# Designing a nanobody against a Bacteroides lipocalin

The target is a lipocalin family protein from Bacteroides: MSKFWAIKDDVQTVPYVDLERYMGLWYEIASYPKWFEKGLTDVSAYYAIDGNSVNVINSGYKNGKLKRAKGRAAVVEGWGNARLKVSFFRPFYGKYWVVDLAPDYSWAVVSHPRRSSLWILCRTKTMDEACYESILNRLASNGFDTSLLVRMHHSL

The starting nanobody, numbered sequentially along its chain, is: QVQLVESGGGLVQAGGSLRLSCAVSGRITSDYAAGWFRQAPGKEREFVATILLSDGSTLYADSVKGRFTISRDTAKNMVFLQMNSLKIEDTALYYCAVVRSDEFIGPFYVSRNAYWGQGTQVTVSS

Co-folded model of the target and the binder:
């Protein structure tokens, strides 16, 4: 095996995700901007195991109206459940890599391996600011441009 | 470096047809998706159609299904949009885009790493 597999600019995932604990509702705290999706507030994702796959429901509000997208995710074997493929319409998919995760599963950080997408997720609509800054510092140390992150607005 | 040049726009009466072309220069591979998006004056850019370069699988916005057809010519690095039964509400600046297929989750999410053309104007008159 060539030692070049250890190139420093590779995105690293967490070693293990307990998939059942990861399920349920996640609120978006911040993300990289989406090219043509603006005006969304209250963005959330809901995950539920369904056999060998995961049902995905992304929700948000635009102009006071609820918007939902239903999709499915599959775990990529051999990575401790930390790498998934998510699809809202076959054959199109996105890579979903869990790159940071709270020990109590209260927050998670998800990216694409090319650092082209980034989400900071929380079980609650708000995140402790010291915790948020801690996450940003680790992301910056791992080659992510945190200045591109946009905070999501949630109505309380 | 990838560059995209759209052509084939113009003025057409409602019910008419146009064919848009997108010339892609630079290095892209079969693991890319190509697509068409449009932006009407005062509105946000919206998804029209996309095609996987690997196998030709397509996805269309509901508003254009049955009227528009996306296609590709991989040998010439070209992407096309055949627009039939045009309506006044199809008037917009039409953009071609390419992105890696594993960075295109669906019609509402396009990676910040997508390449875009400058657009070609389509105007539909009554």
């Amino acid at each position: 095996m060539s030692k070049f597999w250890a190139i420093k600019d590779d995105v690293q995932t967490v070693p293990y995700v307990d998939l059942e604990r990861y399920m349920g509702l996640w609120y978006e705290i911040a993300s990289y901007p989406k090219w043509f999706e603006k005006g969304l507030t209250d963005v959330s994702a809901y995950y539920a195991i369904d056999g060998n796959s995961v049902n995905v429901i992304n929700s948000g509000y635009k102009n006071g109206k609820l918007k939902r997208a239903k999709g499915r995710a599959a775990v990529v074997e051999g990575w401790g459940n930390a790498r998934l493929k998510v699809s809202f319409f076959r054959p199109f998919y996105g890579k979903y890599w869990v790159v940071d995760l709270a020990p109590d599963y209260s927050w998670a950080v998800v990216s694409h391996p090319r650092r082209s997408s980034l989400w900071i997720l929380c079980r609650t609509k708000t995140m402790d600011e010291a915790c948020y800054e801690s996450i940003l510092n680790r992301l910056a140390s791992n080659g992510f441009d945190t200045s591109l992150l946009v905070r999501m607005h949630h109505s309380l | 470096q990838v560059q995209l040049v759209e052509s084939g726009g113009g003025l057409v009466q409602a019910g008419g047809s146009l064919r848009l072309s997108c010339a892609v220069s630079g290095r892209i591979t079969s693991d890319y998706a190509a697509g068409w998006f449009r932006q009407a004056p005062g509105k946000e850019r919206e998804f029209v159609a996309t095609i996987l370069l690997s196998d030709g699988s397509t996805l269309y916005a509901d508003s254009v299904k049955g009227r528009f057809t996306i296609s590709r010519d991989t040998a010439k690095n070209m992407v096309f949009l055949q627009m039939n039964s045009l309506k006044i509400e199809d008037t917009a600046l039409y953009y071609c885009a390419v992105v890696r297929s594993d960075e295109f989750i669906g019609p509402f999410y396009v990676s910040r790493n997508a390449y875009w053309g400058q657009g070609t104007q389509v105007t539909v008159s009554s």

All structures and binding effects here are inferred by computation, not measured.

## Design 1: S57Y/R112S

In the binder, S57 of CDR2 rests on target P91, and R112 of CDR3 lies against target Y32, S116 and L148. The pair of substitutions is predicted to diminish binding, so the starting design remains the current lead. No reliable complex emerges. Serine probably cannot match arginine's reach, though the bulkier tyrosine could also be responsible.

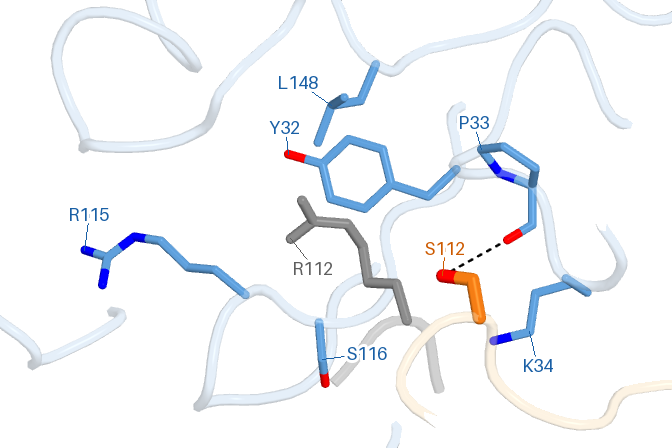
R112S near target Y32, S116 and L148, with the old side chain gray, the new one orange and target residues blue. Each close-up shows one of several predicted models, with close polar atoms joined by dashes; the discussion ignores those that don't recur across predictions.

## Design 2: Y109K

Binder Y109, in CDR3, leans on target K34. With lysine here, predicted binding is essentially unchanged, and the substitution is not kept. K109 forms a salt bridge with target E28 and touches W119, apparently trading one set of contacts for another of similar value.

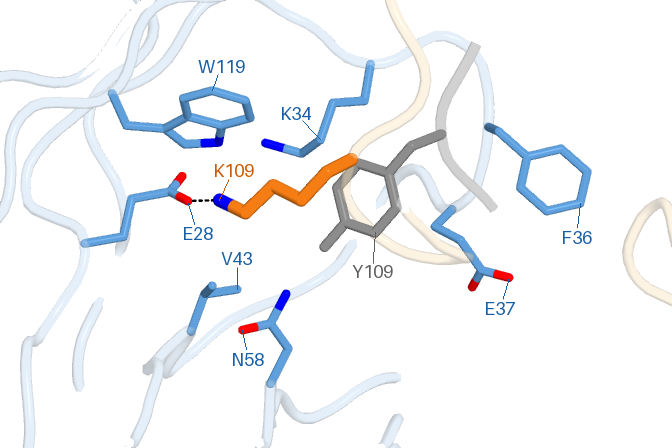
Y109K with target E28, K34 and W119.

## Design 3: Y109G/S111D

Glycine removes the CDR3 ring that meets target K34, while aspartate replaces S111, which only grazes target S116. The model finds binding about as likely as before, and the current lead stands. G109 brushes target F36, and D111 takes up contact with K34. The tyrosine seems dispensable, at least with this compensation.

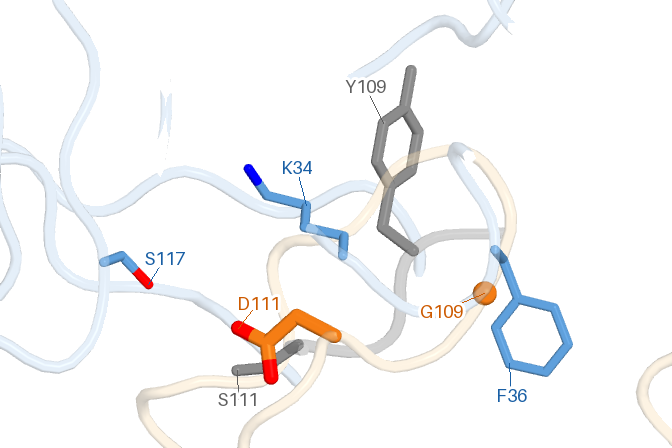
Y109G/S111D near target K34 and F36, with the old binder overlaid on the new pose.

## Design 4: F104E/R112S

Both positions lie in CDR3: F104 sits against target F92, and R112 against target Y32, S116 and L148. The result is a large predicted loss, with no dependable pose. Glutamate is a poor chemical match for an aromatic partner, but R112S also features in Design 1, so the blame cannot be assigned.

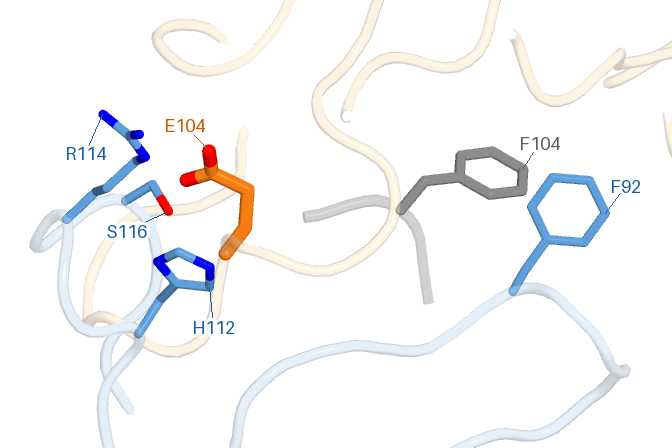
F104E near target F92 and H112, with the variant overlaid on the earlier design's pose.

## Design 5: P107G

Binder P107, in CDR3, makes only glancing contact with target F36. Predicted binding holds level, and the proline stays. G107 has no persistent partner, although neighboring F108 now meets target R68. The loop appears to tolerate extra flexibility here.

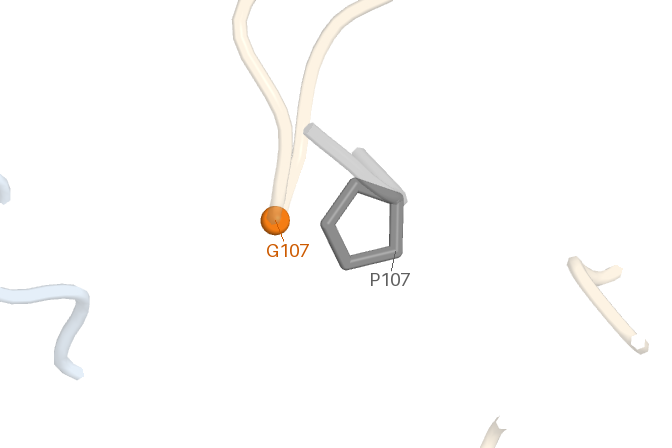
P107G, with the old binder overlaid on the new pose and no target residue close enough to draw.

## Design 6: L59F/S101E

L59 of CDR2 nestles against target F89 and F92, whereas S101 of CDR3 just reaches target Y93. This design is less likely to bind, by the model, and is dropped. Without a trustworthy pose, crowding by the new ring and an ill-placed charge are both possible causes.

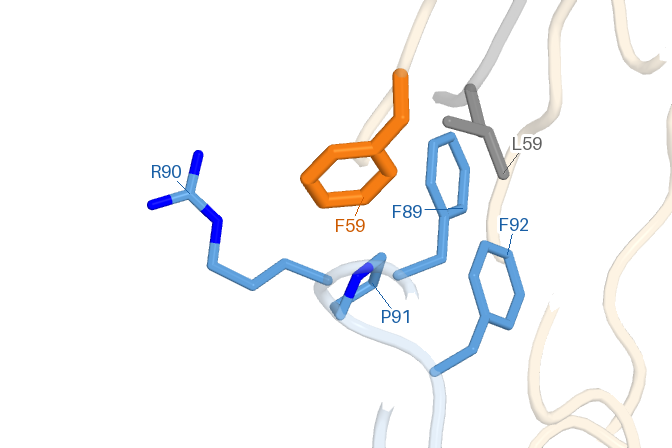
L59F with target F89, P91 and F92.

## Design 7: D102P/F104Y

Binder D102, in CDR3, contacts target Y93 and pairs with K95 through both a backbone hydrogen bond and a salt bridge. It also hydrogen-bonds to target H112, while nearby F104 rests on target F92. The substitutions bring a predicted loss, and the complex becomes uncertain. Proline has neither a charge nor a backbone NH, which makes it the likelier culprit.

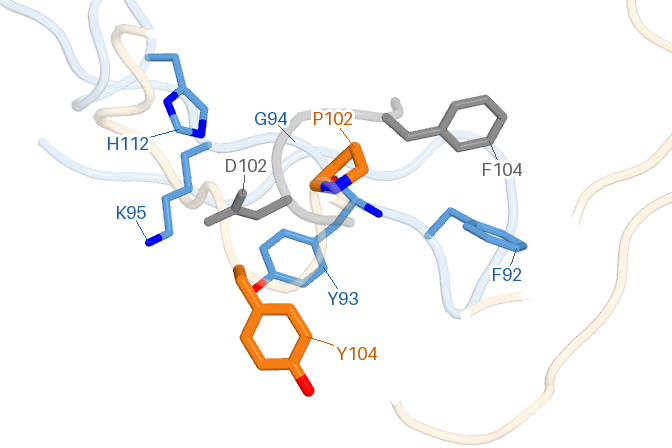
D102P/F104Y near target F92, Y93, K95 and H112, with the variant overlaid on the earlier design's pose.

## Design 8: D102L/V110D

Leucine replaces the CDR3 aspartate that engages target K95 and H112, and aspartate replaces V110, which lies on target F36. Together they are predicted to diminish binding sharply, leaving no credible pose. Each looks mismatched: one puts a hydrocarbon at a polar site, the other a charge against an aromatic ring.

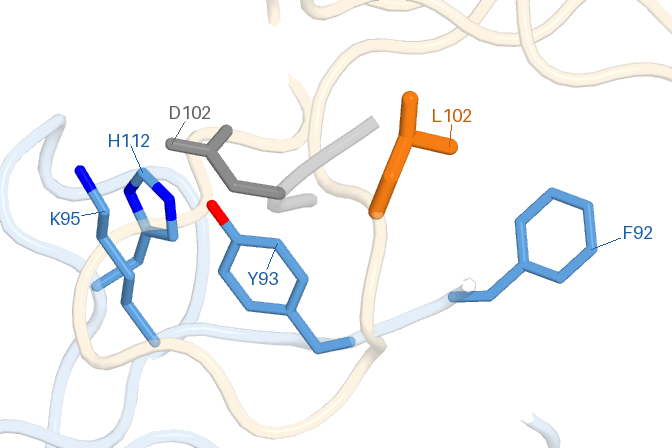
D102L near target Y93, K95 and H112, with the variant overlaid on the earlier design's pose.

## Design 9: F108W/Y109R

In CDR3, F108 skims target F36 and E37, and Y109 meets target K34. There is no appreciable predicted change, so neither substitution is kept. W108 spreads over target K67, R68 and A69. R109 forms a salt bridge with target E28 but also approaches the positive K34, which may offset the added contacts.

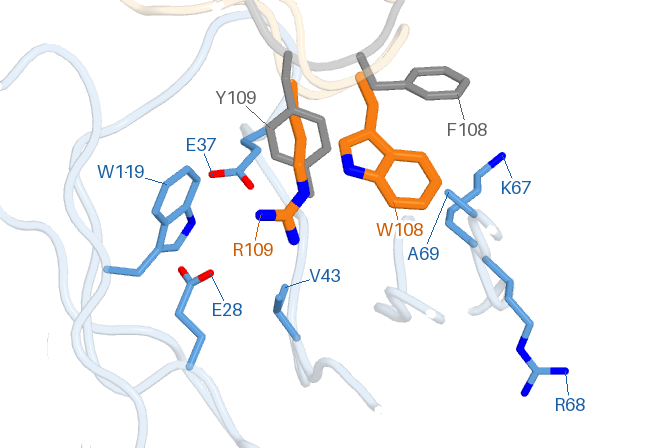
F108W/Y109R with target E28, K67, R68 and A69.

## Design 10: D102N/Y109N

Asparagine replaces both D102, the CDR3 partner of target K95 and H112, and Y109, beside target K34. By the model, binding becomes much less likely, and no pose is well defined. Position 109 has tolerated several residues, so suspicion falls on D102N. Asparagine keeps aspartate's shape but not its charge, suggesting that the salt bridge matters.

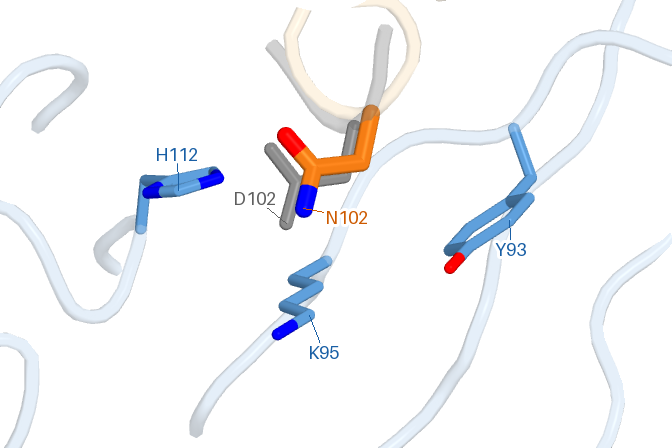
D102N with target Y93, K95 and H112.

## Design 11: T50G/S111F

T50 of CDR2 touches target F92, and S111 of CDR3 lies at the edge of target S116. The predicted effect is neutral, and the current lead is retained. G50 hardly reaches F92, and F111 finds no stable partner. Binder A33 now contacts F92, perhaps making up for the missing threonine.

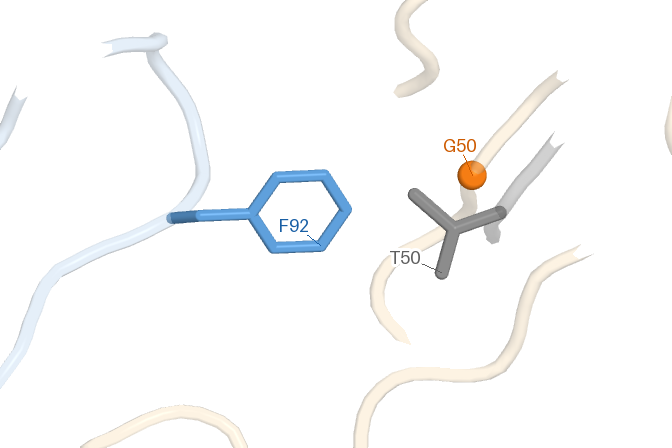
T50G beside target F92.

## Design 12: E103L

Binder E103, in CDR3, lies against target H112, forms a salt bridge with R114 and hydrogen-bonds to S116. This single substitution causes a large predicted loss. The model cannot place the binder reliably, plausibly because leucine offers this polar pocket neither a charge nor a hydrogen-bond acceptor.

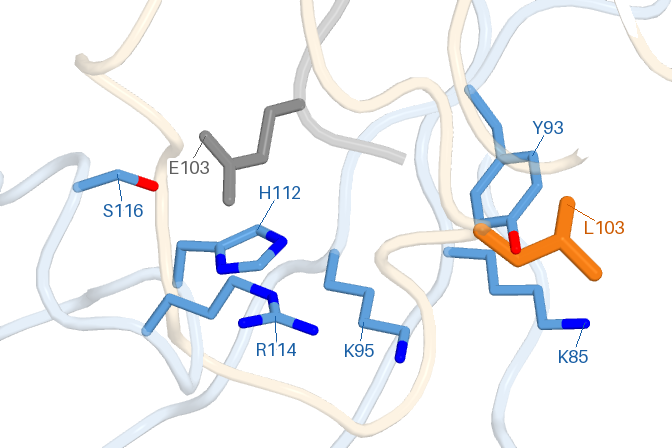
E103L near target H112, R114 and S116, with the variant overlaid on the earlier design's pose.

## Design 13: I105P/Y109H

In CDR3, I105 sits on target F88 and G94, and Y109 on target K34. The pair is predicted to boost binding and becomes the current lead. P105 lies against target F88, Y93 and G94, with backbone hydrogen bonds modelled to F88 and F89, while H109 turns to F88. Proline may hold the loop in a shape that fits this aromatic patch, though neither substitution is tested alone.

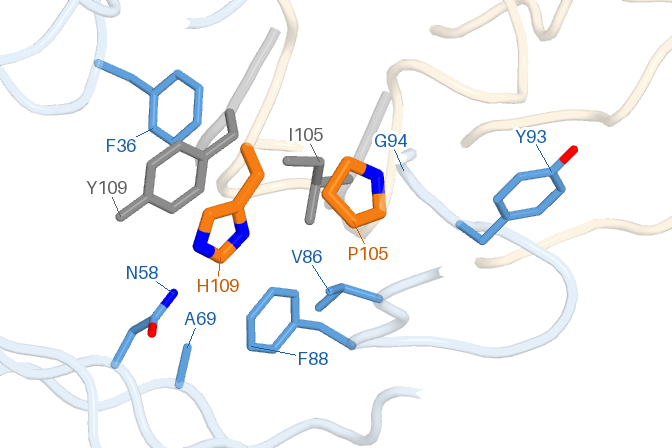
I105P/Y109H with target F88, Y93 and G94.

## Design 14: G106D/F108Y

In the current lead's CDR3, G106 lightly touches target F88 and F89, and F108 grazes target E37. A predicted loss follows, and both substitutions are discarded. D106 presses against F88 and F89, while Y108 only brushes target F36. Binder P105 loses its backbone bond to F89, and H109 shifts from F88 to target K34. A charge against these rings, or the loss of glycine's flexibility, may unsettle the loop.

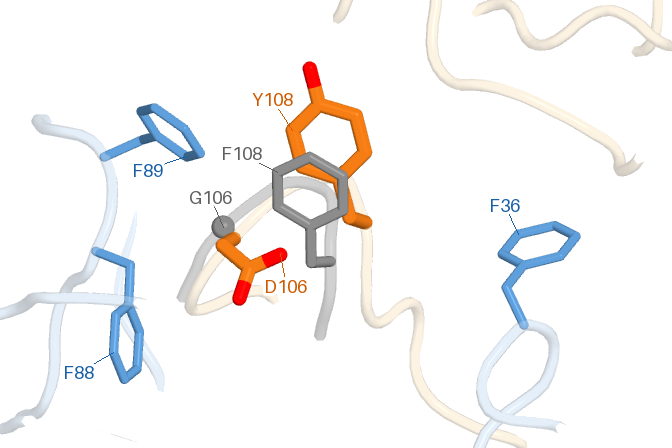
G106D/F108Y with target F36, F88 and F89.

## Design 15: E103D/F104Y

E103 of CDR3 engages target H112, R114 and S116. Its neighbor F104 rests on target F92 and shares a backbone hydrogen bond with Y93. The design is more likely to bind, by the model, and takes over as the current lead.

D103 keeps the H112 contact and the S116 hydrogen bond without the R114 salt bridge, so that bridge appears optional. Y104 preserves phenylalanine's contacts, while P105 loses its backbone bond to target F89. These contacts do not explain the gain, but F104Y's presence here strengthens the case against D102P in Design 7.

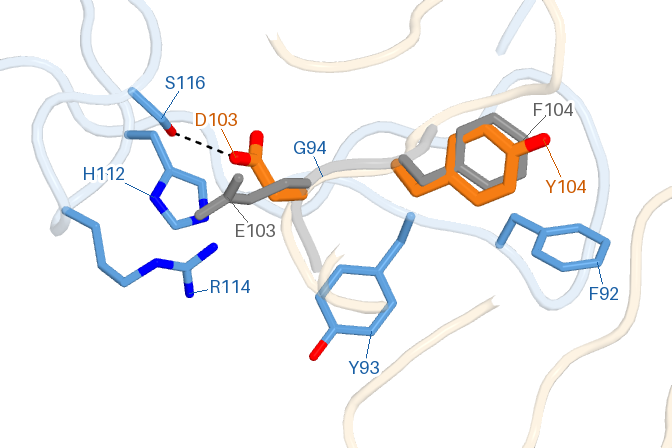
E103D/F104Y with target F92, Y93, H112, R114 and S116.

## Design 16: S101M/H109V

Within CDR3, S101 sits at the fringe of target Y93, and H109 lies on target F88. Predicted binding falls steeply, no convincing pose remains, and the current lead is unchanged. Valine may fail to reach F88 in the reshaped loop. Alternatively, position 101 may have little room, since Design 6 also enlarges it.

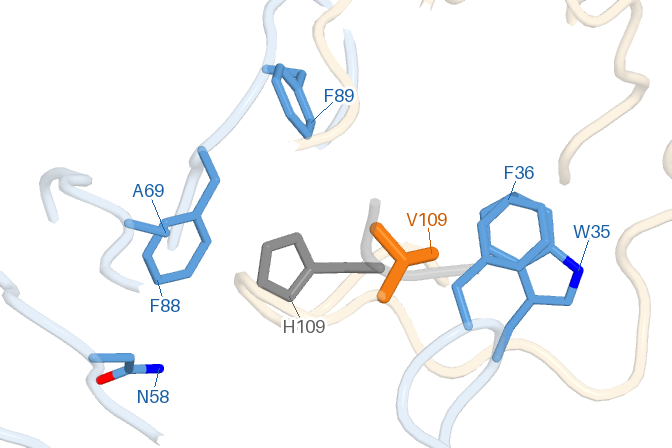
H109V with target F36, F88 and F89.

## Design 17: F108S/S111K

F108 of CDR3 now rests on target F89, while S111 skirts target K34 and S116. These substitutions produce a large predicted loss and are set aside. The binder adopts a different pose, with S108 hydrogen-bonding to target E28 and touching E37, and K111 just reaching target A69. Losing the aromatic contact, or adding a positive charge near K34, could disfavor the earlier arrangement.

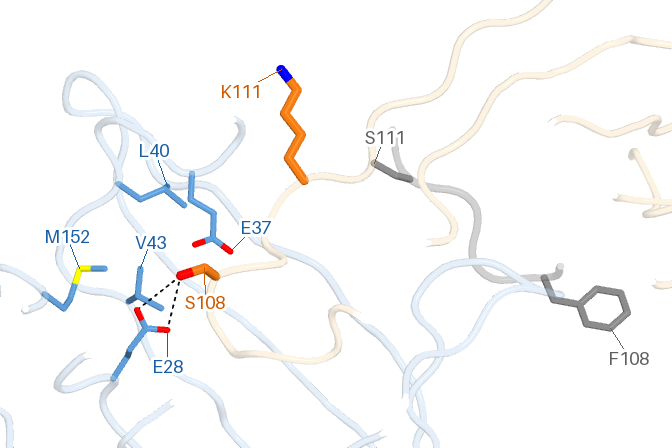
F108S/S111K near target E28 and E37, with the old binder overlaid on the new pose.

## Design 18: N113G

Binder N113, late in CDR3, contacts target S116. Glycine gives a predicted gain and is carried forward. G113 scarcely touches S116, so added contact at this position is not the explanation. Glycine may instead relieve crowding or backbone strain.

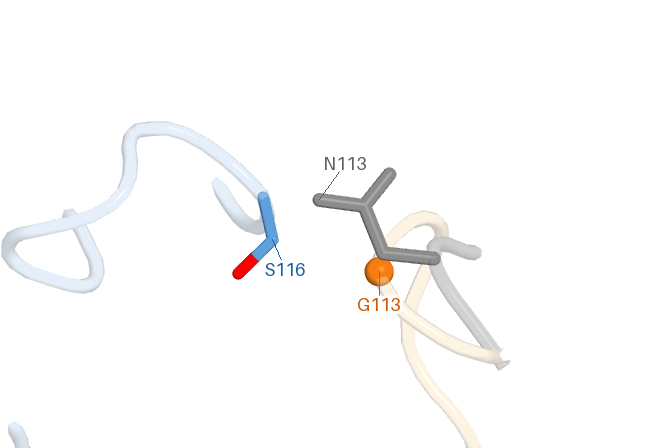
N113G beside target S116.

## What the predictions favor

The best design overall is Design 18, which carries E103D/F104Y/I105P/Y109H/N113G. It has a confidently modelled interface and a large predicted gain over the start.

Its sequence is: QVQLVESGGGLVQAGGSLRLSCAVSGRITSDYAAGWFRQAPGKEREFVATILLSDGSTLYADSVKGRFTISRDTAKNMVFLQMNSLKIEDTALYYCAVVRSDDYPGPFHVSRGAYWGQGTQVTVSS

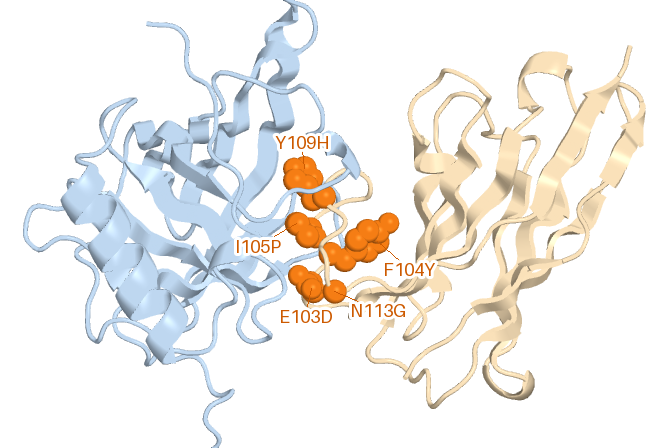
The final complex, with the target pale blue, the binder pale orange and side chains that differ from the start as orange spheres.

The predictions favor a CDR3 that combines polar anchors with close packing on aromatic loops. Keep aspartate at binder position 102 for target K95 and H112, and an acidic hydrogen-bond acceptor at 103 for target H112 and S116. Favor an aromatic at 104 against target F92, and proline at 105 together with histidine at 109 around target F88. Retain the ring at 108 beside target F89 and the long arginine at 112 against target Y32 and L148. Glycine suits position 113.

Outside CDR3, binder T50, L52, S57 and L59 cover target F89, P91 and F92. Framework F37, R45 and W116 gather around target W35, and E44 pairs with target K62, although these framework positions are not tested.

Avoid a hydrophobic residue at 103. On the weaker evidence of paired substitutions, also avoid neutralizing 102, enlarging 101, shortening 112, or placing acids against the target's phenylalanines. Extra salt bridges to target E28 bring no predicted benefit in the designs that make them.